The starting design is a 123-residue nanobody, modelled against a DUF4143 domain-containing protein with its CDR2, nearby framework and CDR3 in contact. All structures here are predicted, and every binding outcome is computed from their interfaces rather than measured.

Target: MDTGMINALGFSFSKNIGKLMENIVAVELLRQKSGSSSRPGIFYWKDHQHREVDFVIRKGTVVSQLIQVCYDINDPKTRERELKSLIRAKSEMGCSDLLVITWDRESVEEYKGNSIRFVPLWKWLQG

Starting nanobody: QVQLQESGGGLVQAGGSLRLSCAASERLSSFKAVGWFRQAPGREREFLAQINSSKGAEYYAESVKDRTTISRDNAKNTVYLEMNNLNADDTGIYFCAANRGKGFLTDKTADYWGQGTQVTVSS

Structure prediction before any mutation:
């Protein structure tokens, strides 16, 4: 059995599910924007060190929420990357509402002095 | 007076790429953000991307993030927009914009605008 082939297939499935989750979140945010009188801006953020935040929500002139979408937040490498990016974005934008949309984890955790909410996609979709 | 000069517009084939330049009349570090908008015929001007001066953070409209890159050359006081996989919906006037006060560019927060450069996507 080719271990490299098994790992590549597993990576491909995780990437596909993660992207599907991102697309579902994007569609829902656009639906909420269409129904909102404030019409919040929805952006993707990246810095020079390749840190990324999937969704930046801006209401008026203020960033109101930072959102990461992550299928496998239990993988330590993935967790560190996603949370470090959130903290960097917070310092640039001044936003304190830090959210990670997950497959199944629900918690509120402290990371480097910052409170971060973890909410499963199914629960986040309910509002 | 601050001037922003766009270049690189013109006729592009569908499936092709656009590469636009915005030359500023002063150092890019004097702005908080520099970025790009576009306006298709009959539509409102829409944000595409911006780059901020402090650490070069990049922001992209969700709709174009997968095919758009913003970059800068501080020595030339120039900001660039590259967009790939163009289609007819990408036809419009592309504007460079900048501000000094807020970290986000909108029609309300942009202090300076270029004249715009036409991009036309043909099949």
């Amino acid at each position: 059995m080719d271990t490299g082939m098994i790992n590549a297939l597993g990576f491909s499935f995780s990437k596909n599910i993660g992207k599907l989750m991102e697309n579902i979140v994007a569609v829902e945010l656009l639906r909420q924007k269409s129904g909102s009188s404030s019409r919040p801006g929805i952006f993707y953020w990246k810095d020079h060190q390749h840190r990324e935040v999937d969704f930046v929500i801006r209401k008026g002139t203020v960033v109101s929420q930072l959102i990461q979408v992550c299928y496998d937040i239990n993988d330590p490498k993935t967790r560190e990357r996603e949370l470090k990016s959130l903290i960097r974005a917070k310092s640039e934008m001044g936003c304190s509402d830090l959210l990670v949309i997950t497959w199944d984890r629900e918690s509120v955790e402290e990371y480097k002095g910052n409170s971060i909410r973890f909410v499963p996609l199914w629960k986040w979709l309910q509002g | 007076q601050v001037q922003l000069q766009e270049s690189g517009g013109g006729l592009v084939q569908a499936g092709g790429s656009l590469r636009l330049s915005c030359a500023a009349s002063e150092r890019l570090s004097s702005f908080k953000a520099v970025g790009w908008f576009r306006q298709a015929p009959g539509r409102e001007r829409e944000f595409l991307a911006q780059i901020n001066s402090s650490k070069g953070a990049e922001y992209y409209a969700e709709s174009v993030k997968d095919r758009t890159t913003i970059s800068r050359d501080n020595a030339k006081n120039t900001v660039y927009l590259e967009m790939n996989n163009l289609n007819a919906d990408d036809t419009g006037i592309y504007f460079c914009a900048a501000n000094r006060g807020k970290g986000f560019l909108t029609d309300k927060t942009a202090d300076y605008w270029g004249q715009g450069t036409q991009v036309t996507v043909s099949s």

Numbering is sequential along each chain, not an antibody scheme. The binder's Glu58 and Tyr60 form backbone hydrogen bonds with target Lys46 and Tyr44. Binder Phe47 rests on target Phe43, binder Tyr59 on target Trp45 and Met93, and binder Phe104 on target Arg58 and Val63. Each step makes one replacement in the baseline, the best design so far.

## Step 1: K55Y

Lys55 in CDR2 lies against target His48, makes a backbone hydrogen bond to it, and sits near the like charge of target Arg88. What does an uncharged tyrosine do here?

Result: K55Y is predicted to weaken binding. Tyrosine keeps the His48 contacts and adds packing against Arg88, so the contacts do not explain the loss.

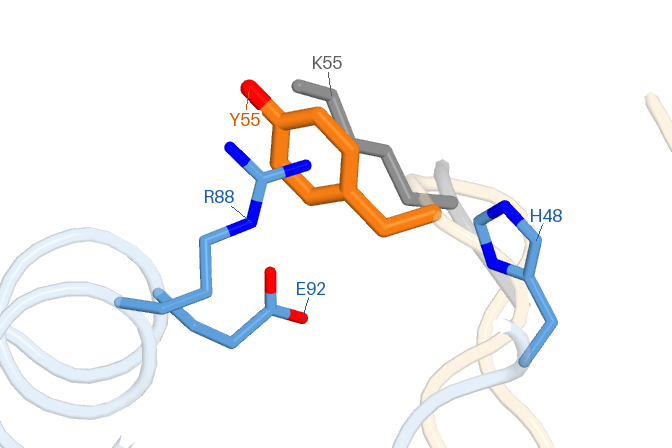
K55Y, with the old side chain gray, the new one orange, and target His48, Arg88 and Glu92 blue. Throughout, dashed lines are the polar contacts of just the one model drawn; the text counts only contacts that most of the models share.

## Step 2: K55M

How does methionine, closer in shape to Lys55, fare against target His48?

Result: This variant also scores below the baseline, with the same contacts as tyrosine. Removing the charge near target Arg88 helps in neither case, and lysine stays.

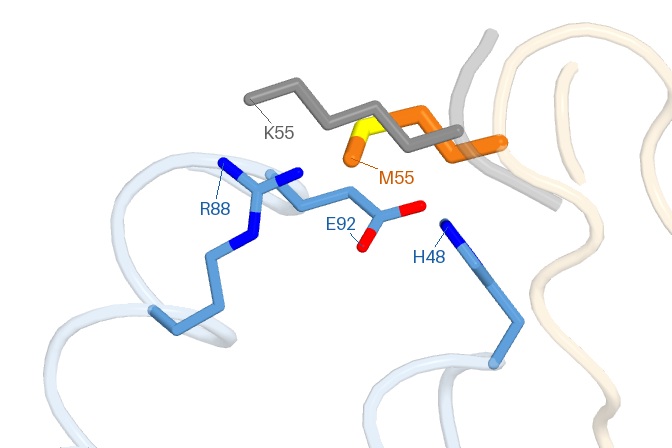
K55M beside target His48, Arg88 and Glu92.

## Step 3: T109I

Thr109 in CDR3 only grazes target Thr61. What happens with a nonpolar isoleucine?

Result: The design is predicted to bind worse. The contact remains marginal, so isoleucine may add greasy surface without burying it.

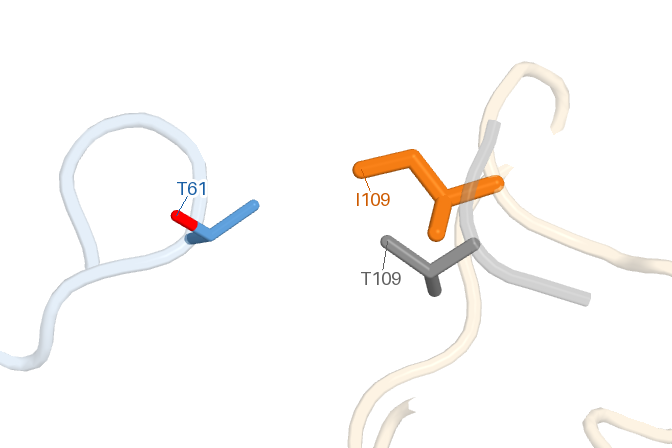
T109I near target Thr61.

## Step 4: F104Y

Phe104 in CDR3 rests on target Arg58 and Val63. Does adding a hydroxyl to its ring matter?

Result: The tyrosine variant is expected to be a weaker binder. It keeps Arg58 but trades Val63 for target Thr61, and binder Lys55 loses its packing on target His48. The polar hydroxyl may suit the surface around Val63 poorly.

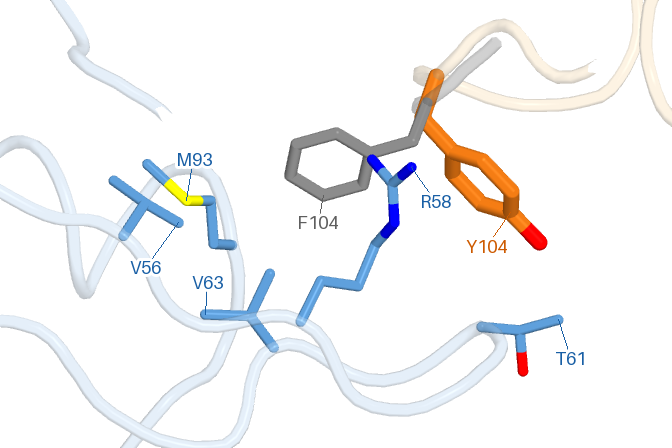
F104Y among target Val56, Arg58, Thr61, Val63 and Met93.

## Step 5: G103F

Gly103 in CDR3 has no steady contact with the target. What follows from giving it a phenylalanine side chain?

Result: G103F is predicted to strengthen binding and joins the baseline. The new ring lies against target Glu92 and Met93, probably covering nonpolar surface on both side chains that glycine cannot reach.

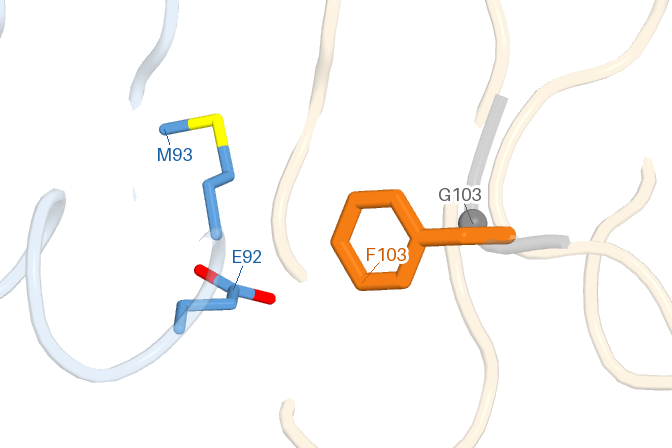
G103F beside target Glu92 and Met93.

## Step 6: S53V

Ser53 in CDR2 makes no lasting target contact. Does valine change anything?

Result: Predicted binding is about the same, so serine stays. Binder Ala57 gains packing on target Trp45, but valine itself does not engage the target, which may explain the indifference.

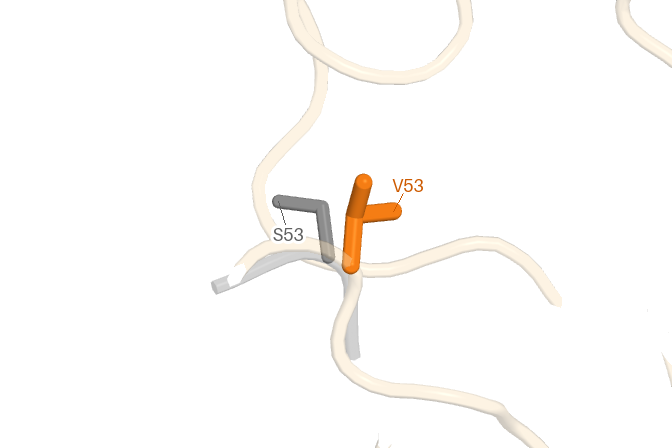
S53V, with no target residue close enough to draw.

## Step 7: F104L

Binder Phe104 still leans on target Arg58 and Val63. How does leucine, nonpolar but smaller, compare?

Result: F104L scores below the baseline. Leucine holds Arg58 and loses Val63, suggesting too short a reach. New packing elsewhere, including binder Thr106 on target Arg58 and binder Thr109 on target Thr61, does not compensate.

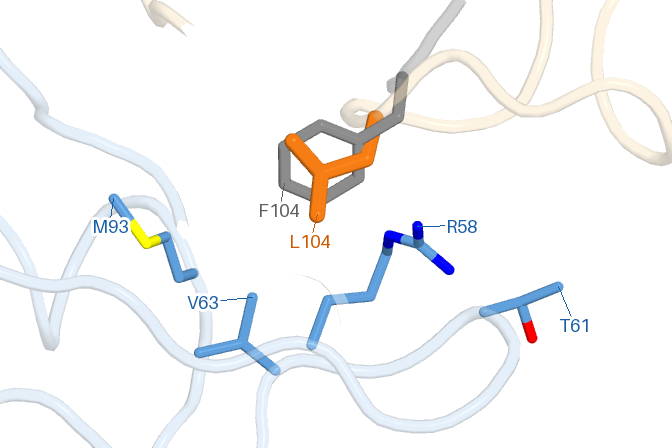
F104L among target Arg58, Thr61, Val63 and Met93.

## Step 8: F104G

What if glycine replaces binder Phe104, removing the side chain that meets target Arg58 and Val63?

Result: The design is predicted to bind far worse. Glycine scarcely reaches Arg58, although binder Phe103 now meets Val63. Lost packing and a more flexible loop are both plausible costs.

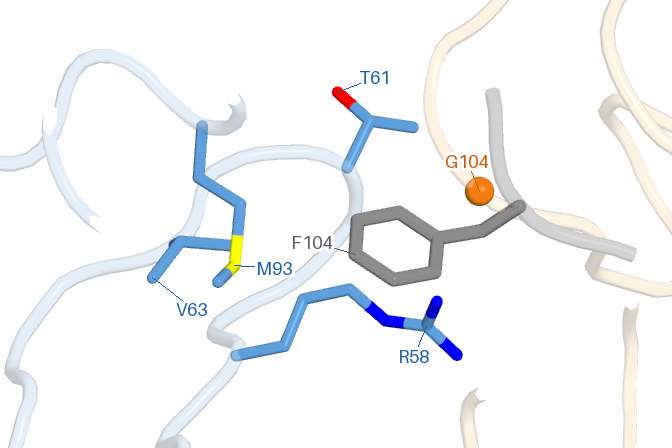
F104G among target Arg58, Thr61, Val63 and Met93.

## Step 9: F104T

Threonine is short, branched and polar. How does it serve in place of binder Phe104 against target Arg58 and Val63?

Result: A far weaker binder is expected. Threonine touches Arg58 but not Val63, and extra contacts from binder Lys55 and Ala57 do not rescue it. The site appears to need a large nonpolar surface.

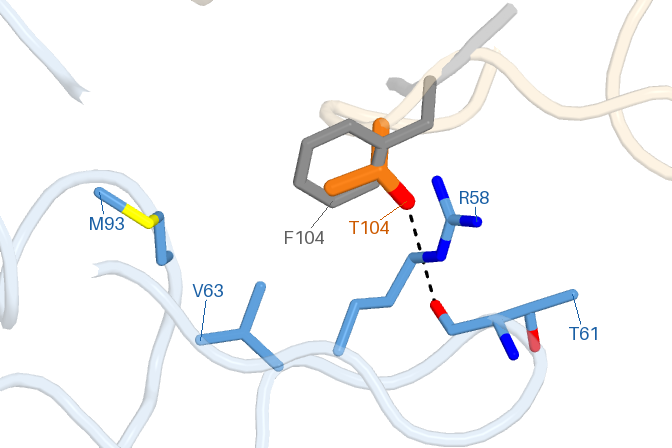
F104T among target Arg58, Thr61, Val63 and Met93.

## Step 10: A57S

In the current baseline, Ala57 in CDR2 just brushes target Trp45, Lys46, Asp47 and Glu92. What does serine's hydroxyl do here?

Result: The variant is predicted to bind better, and A57S is carried forward with G103F. Serine sits against Trp45 and hydrogen-bonds to Glu92, a good acceptor, which likely accounts for the gain. Elsewhere, binder Phe104 picks up target Met93, while binder Tyr59 loses a hydrogen bond to target Trp45.

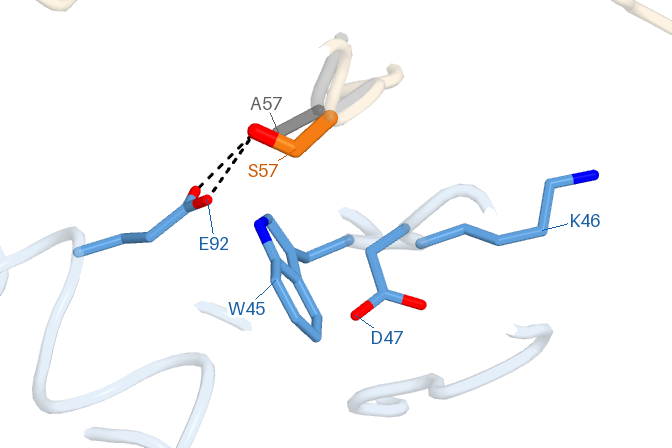
A57S beside target Trp45, Lys46, Asp47 and Glu92.

## Step 11: F104L

Binder Phe104 now contacts target Arg58, Thr61, Val63 and Met93. How does leucine fare in this setting?

Result: Leucine is again predicted to weaken binding. It keeps Arg58 and Val63 but misses Thr61 and Met93. Reaching Val63 is thus not enough, and the broad aromatic face probably matters.

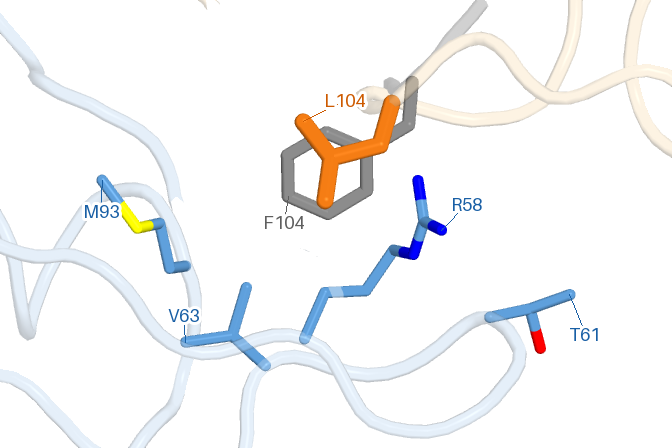
F104L with target Arg58, Thr61, Val63 and Met93.

## Step 12: T106S

Thr106 in CDR3 makes only glancing contact with target Arg58. What happens when serine removes its methyl group?

Result: T106S scores below the baseline. Serine has no steady target contact, and binder Phe104 loses target Thr61 and Met93, though binder Glu62 gains target Ala26. Some bulk at this position may help support the loop.

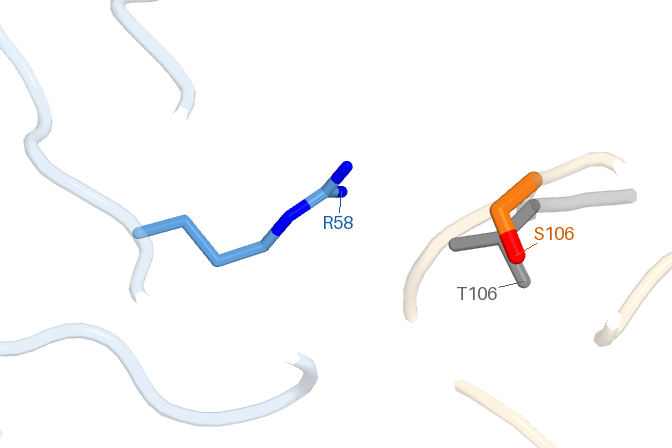
T106S near target Arg58.

## Step 13: T109N

Binder Thr109 still only skims target Thr61. How does asparagine, another polar residue, compare?

Result: The two designs score about level, and threonine stays. The Thr61 contact remains faint, while binder Tyr59 regains its hydrogen bond to target Trp45 and binder Phe104 loses Thr61. Taken with T109I, this suggests that polar side chains suit the position.

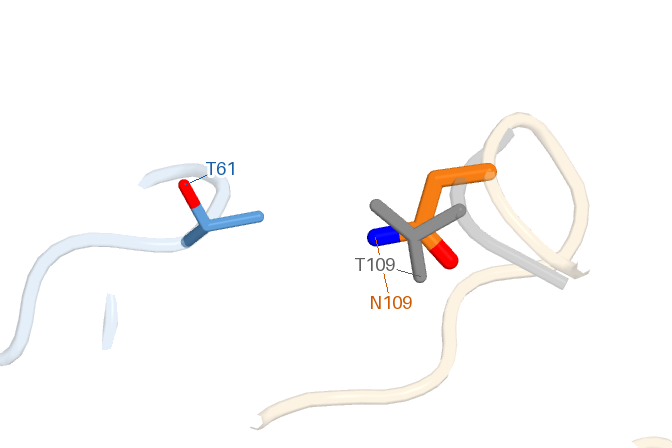
T109N near target Thr61.

## Step 14: Y59L

Tyr59 in CDR2 lies against target Phe43, Trp45, Val56 and Met93 and hydrogen-bonds to target Arg58. What is the effect of leucine?

Result: The variant is expected to be a stronger binder and becomes the baseline. Leucine keeps only Phe43 and Trp45, and binder Phe104 loses target Thr61, so the contacts alone do not explain the gain. A compact nonpolar side chain may fit more easily against the two target rings.

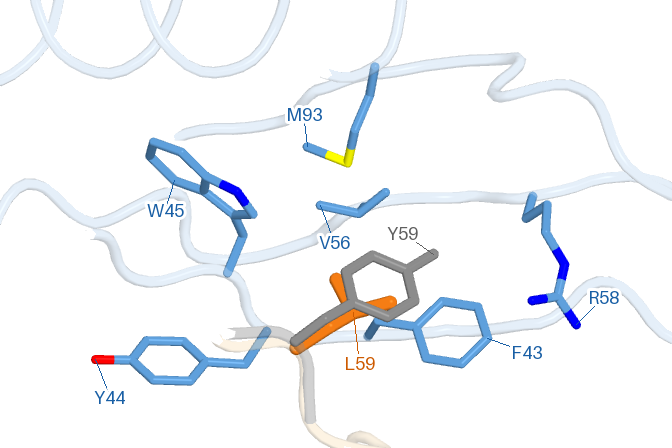
Y59L among target Phe43, Tyr44, Trp45, Val56, Arg58 and Met93.

## Step 15: E58Q

Glu58 in CDR2 makes both a backbone hydrogen bond and a salt bridge with target Lys46. What changes with neutral glutamine?

Result: Binding is predicted to stay much the same, and glutamate is retained. The salt bridge goes while the backbone bond persists, suggesting that the charge pair contributes little.

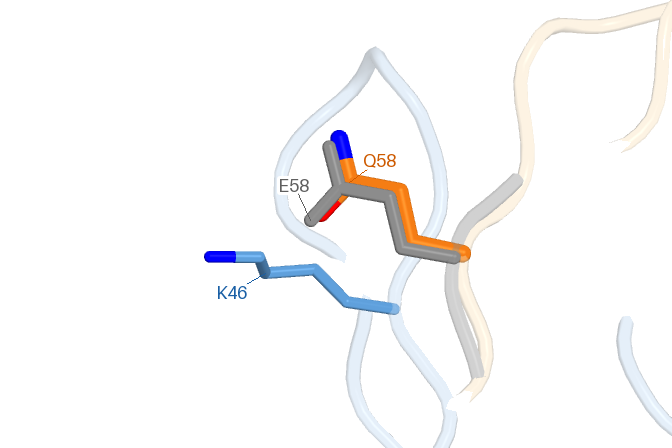
E58Q beside target Lys46.

## Step 16: T106L

Binder Thr106 lightly touches target Arg58. What does the larger leucine do?

Result: T106L scores about even with the baseline and is not kept. Leucine only grazes target Arg58 and Thr61. This fits the idea that bulk here supports the loop, with no benefit beyond threonine's size.

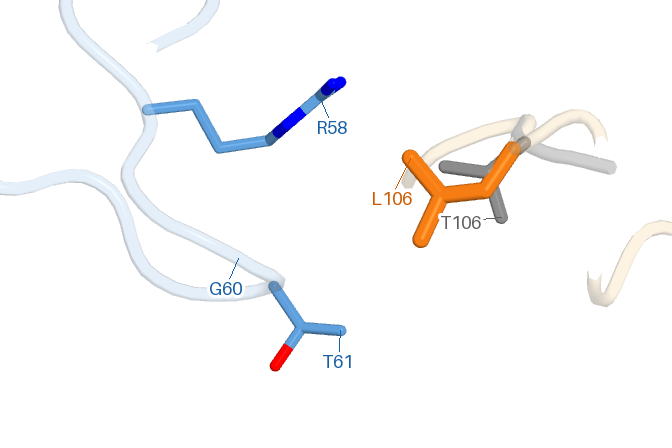
T106L near target Arg58, Gly60 and Thr61.

## The final design

The best design combines G103F, A57S and Y59L. It is predicted to bind far better than the starting nanobody, and its interface is modelled with confidence.

Final nanobody: QVQLQESGGGLVQAGGSLRLSCAASERLSSFKAVGWFRQAPGREREFLAQINSSKGSELYAESVKDRTTISRDNAKNTVYLEMNNLNADDTGIYFCAANRGKFFLTDKTADYWGQGTQVTVSS

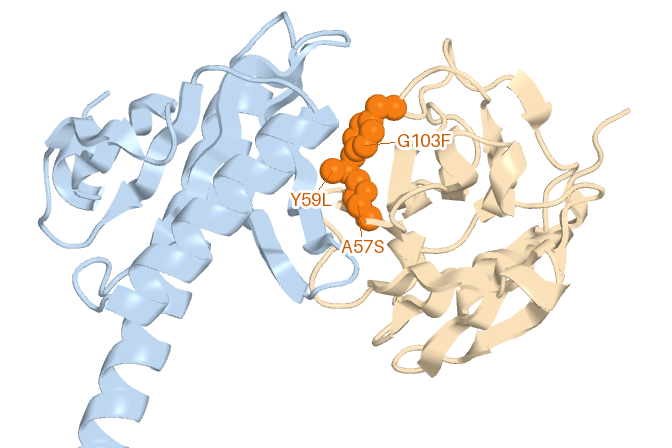
The final complex, with the target pale blue, the binder pale orange and the side chains that differ from the start as orange spheres.

## What this target wants

The predictions favor a binder that pairs its backbone with the target strand: binder Glu58, Tyr60 and Glu62 bond to target Lys46, Tyr44 and Ile42. The framework also places Phe47 on target Phe43, Lys65 on target Tyr44, and Asp66 in a salt bridge with target Lys19, though no step tests the framework.

In CDR2, they favor a small hydrogen-bond donor at 57 for target Glu92, and a compact nonpolar leucine at 59 against target Phe43 and Trp45. The charge at binder position 58 appears optional. In CDR3, they favor two phenylalanines, one at 103 over target Glu92 and Met93 and one at 104 over target Arg58 and Val63.

The binder replacements predicted to cost most are small residues at 104, where leucine and tyrosine also fall short. The predictions likewise advise against tyrosine or methionine at 55, serine at 106 and isoleucine at 109.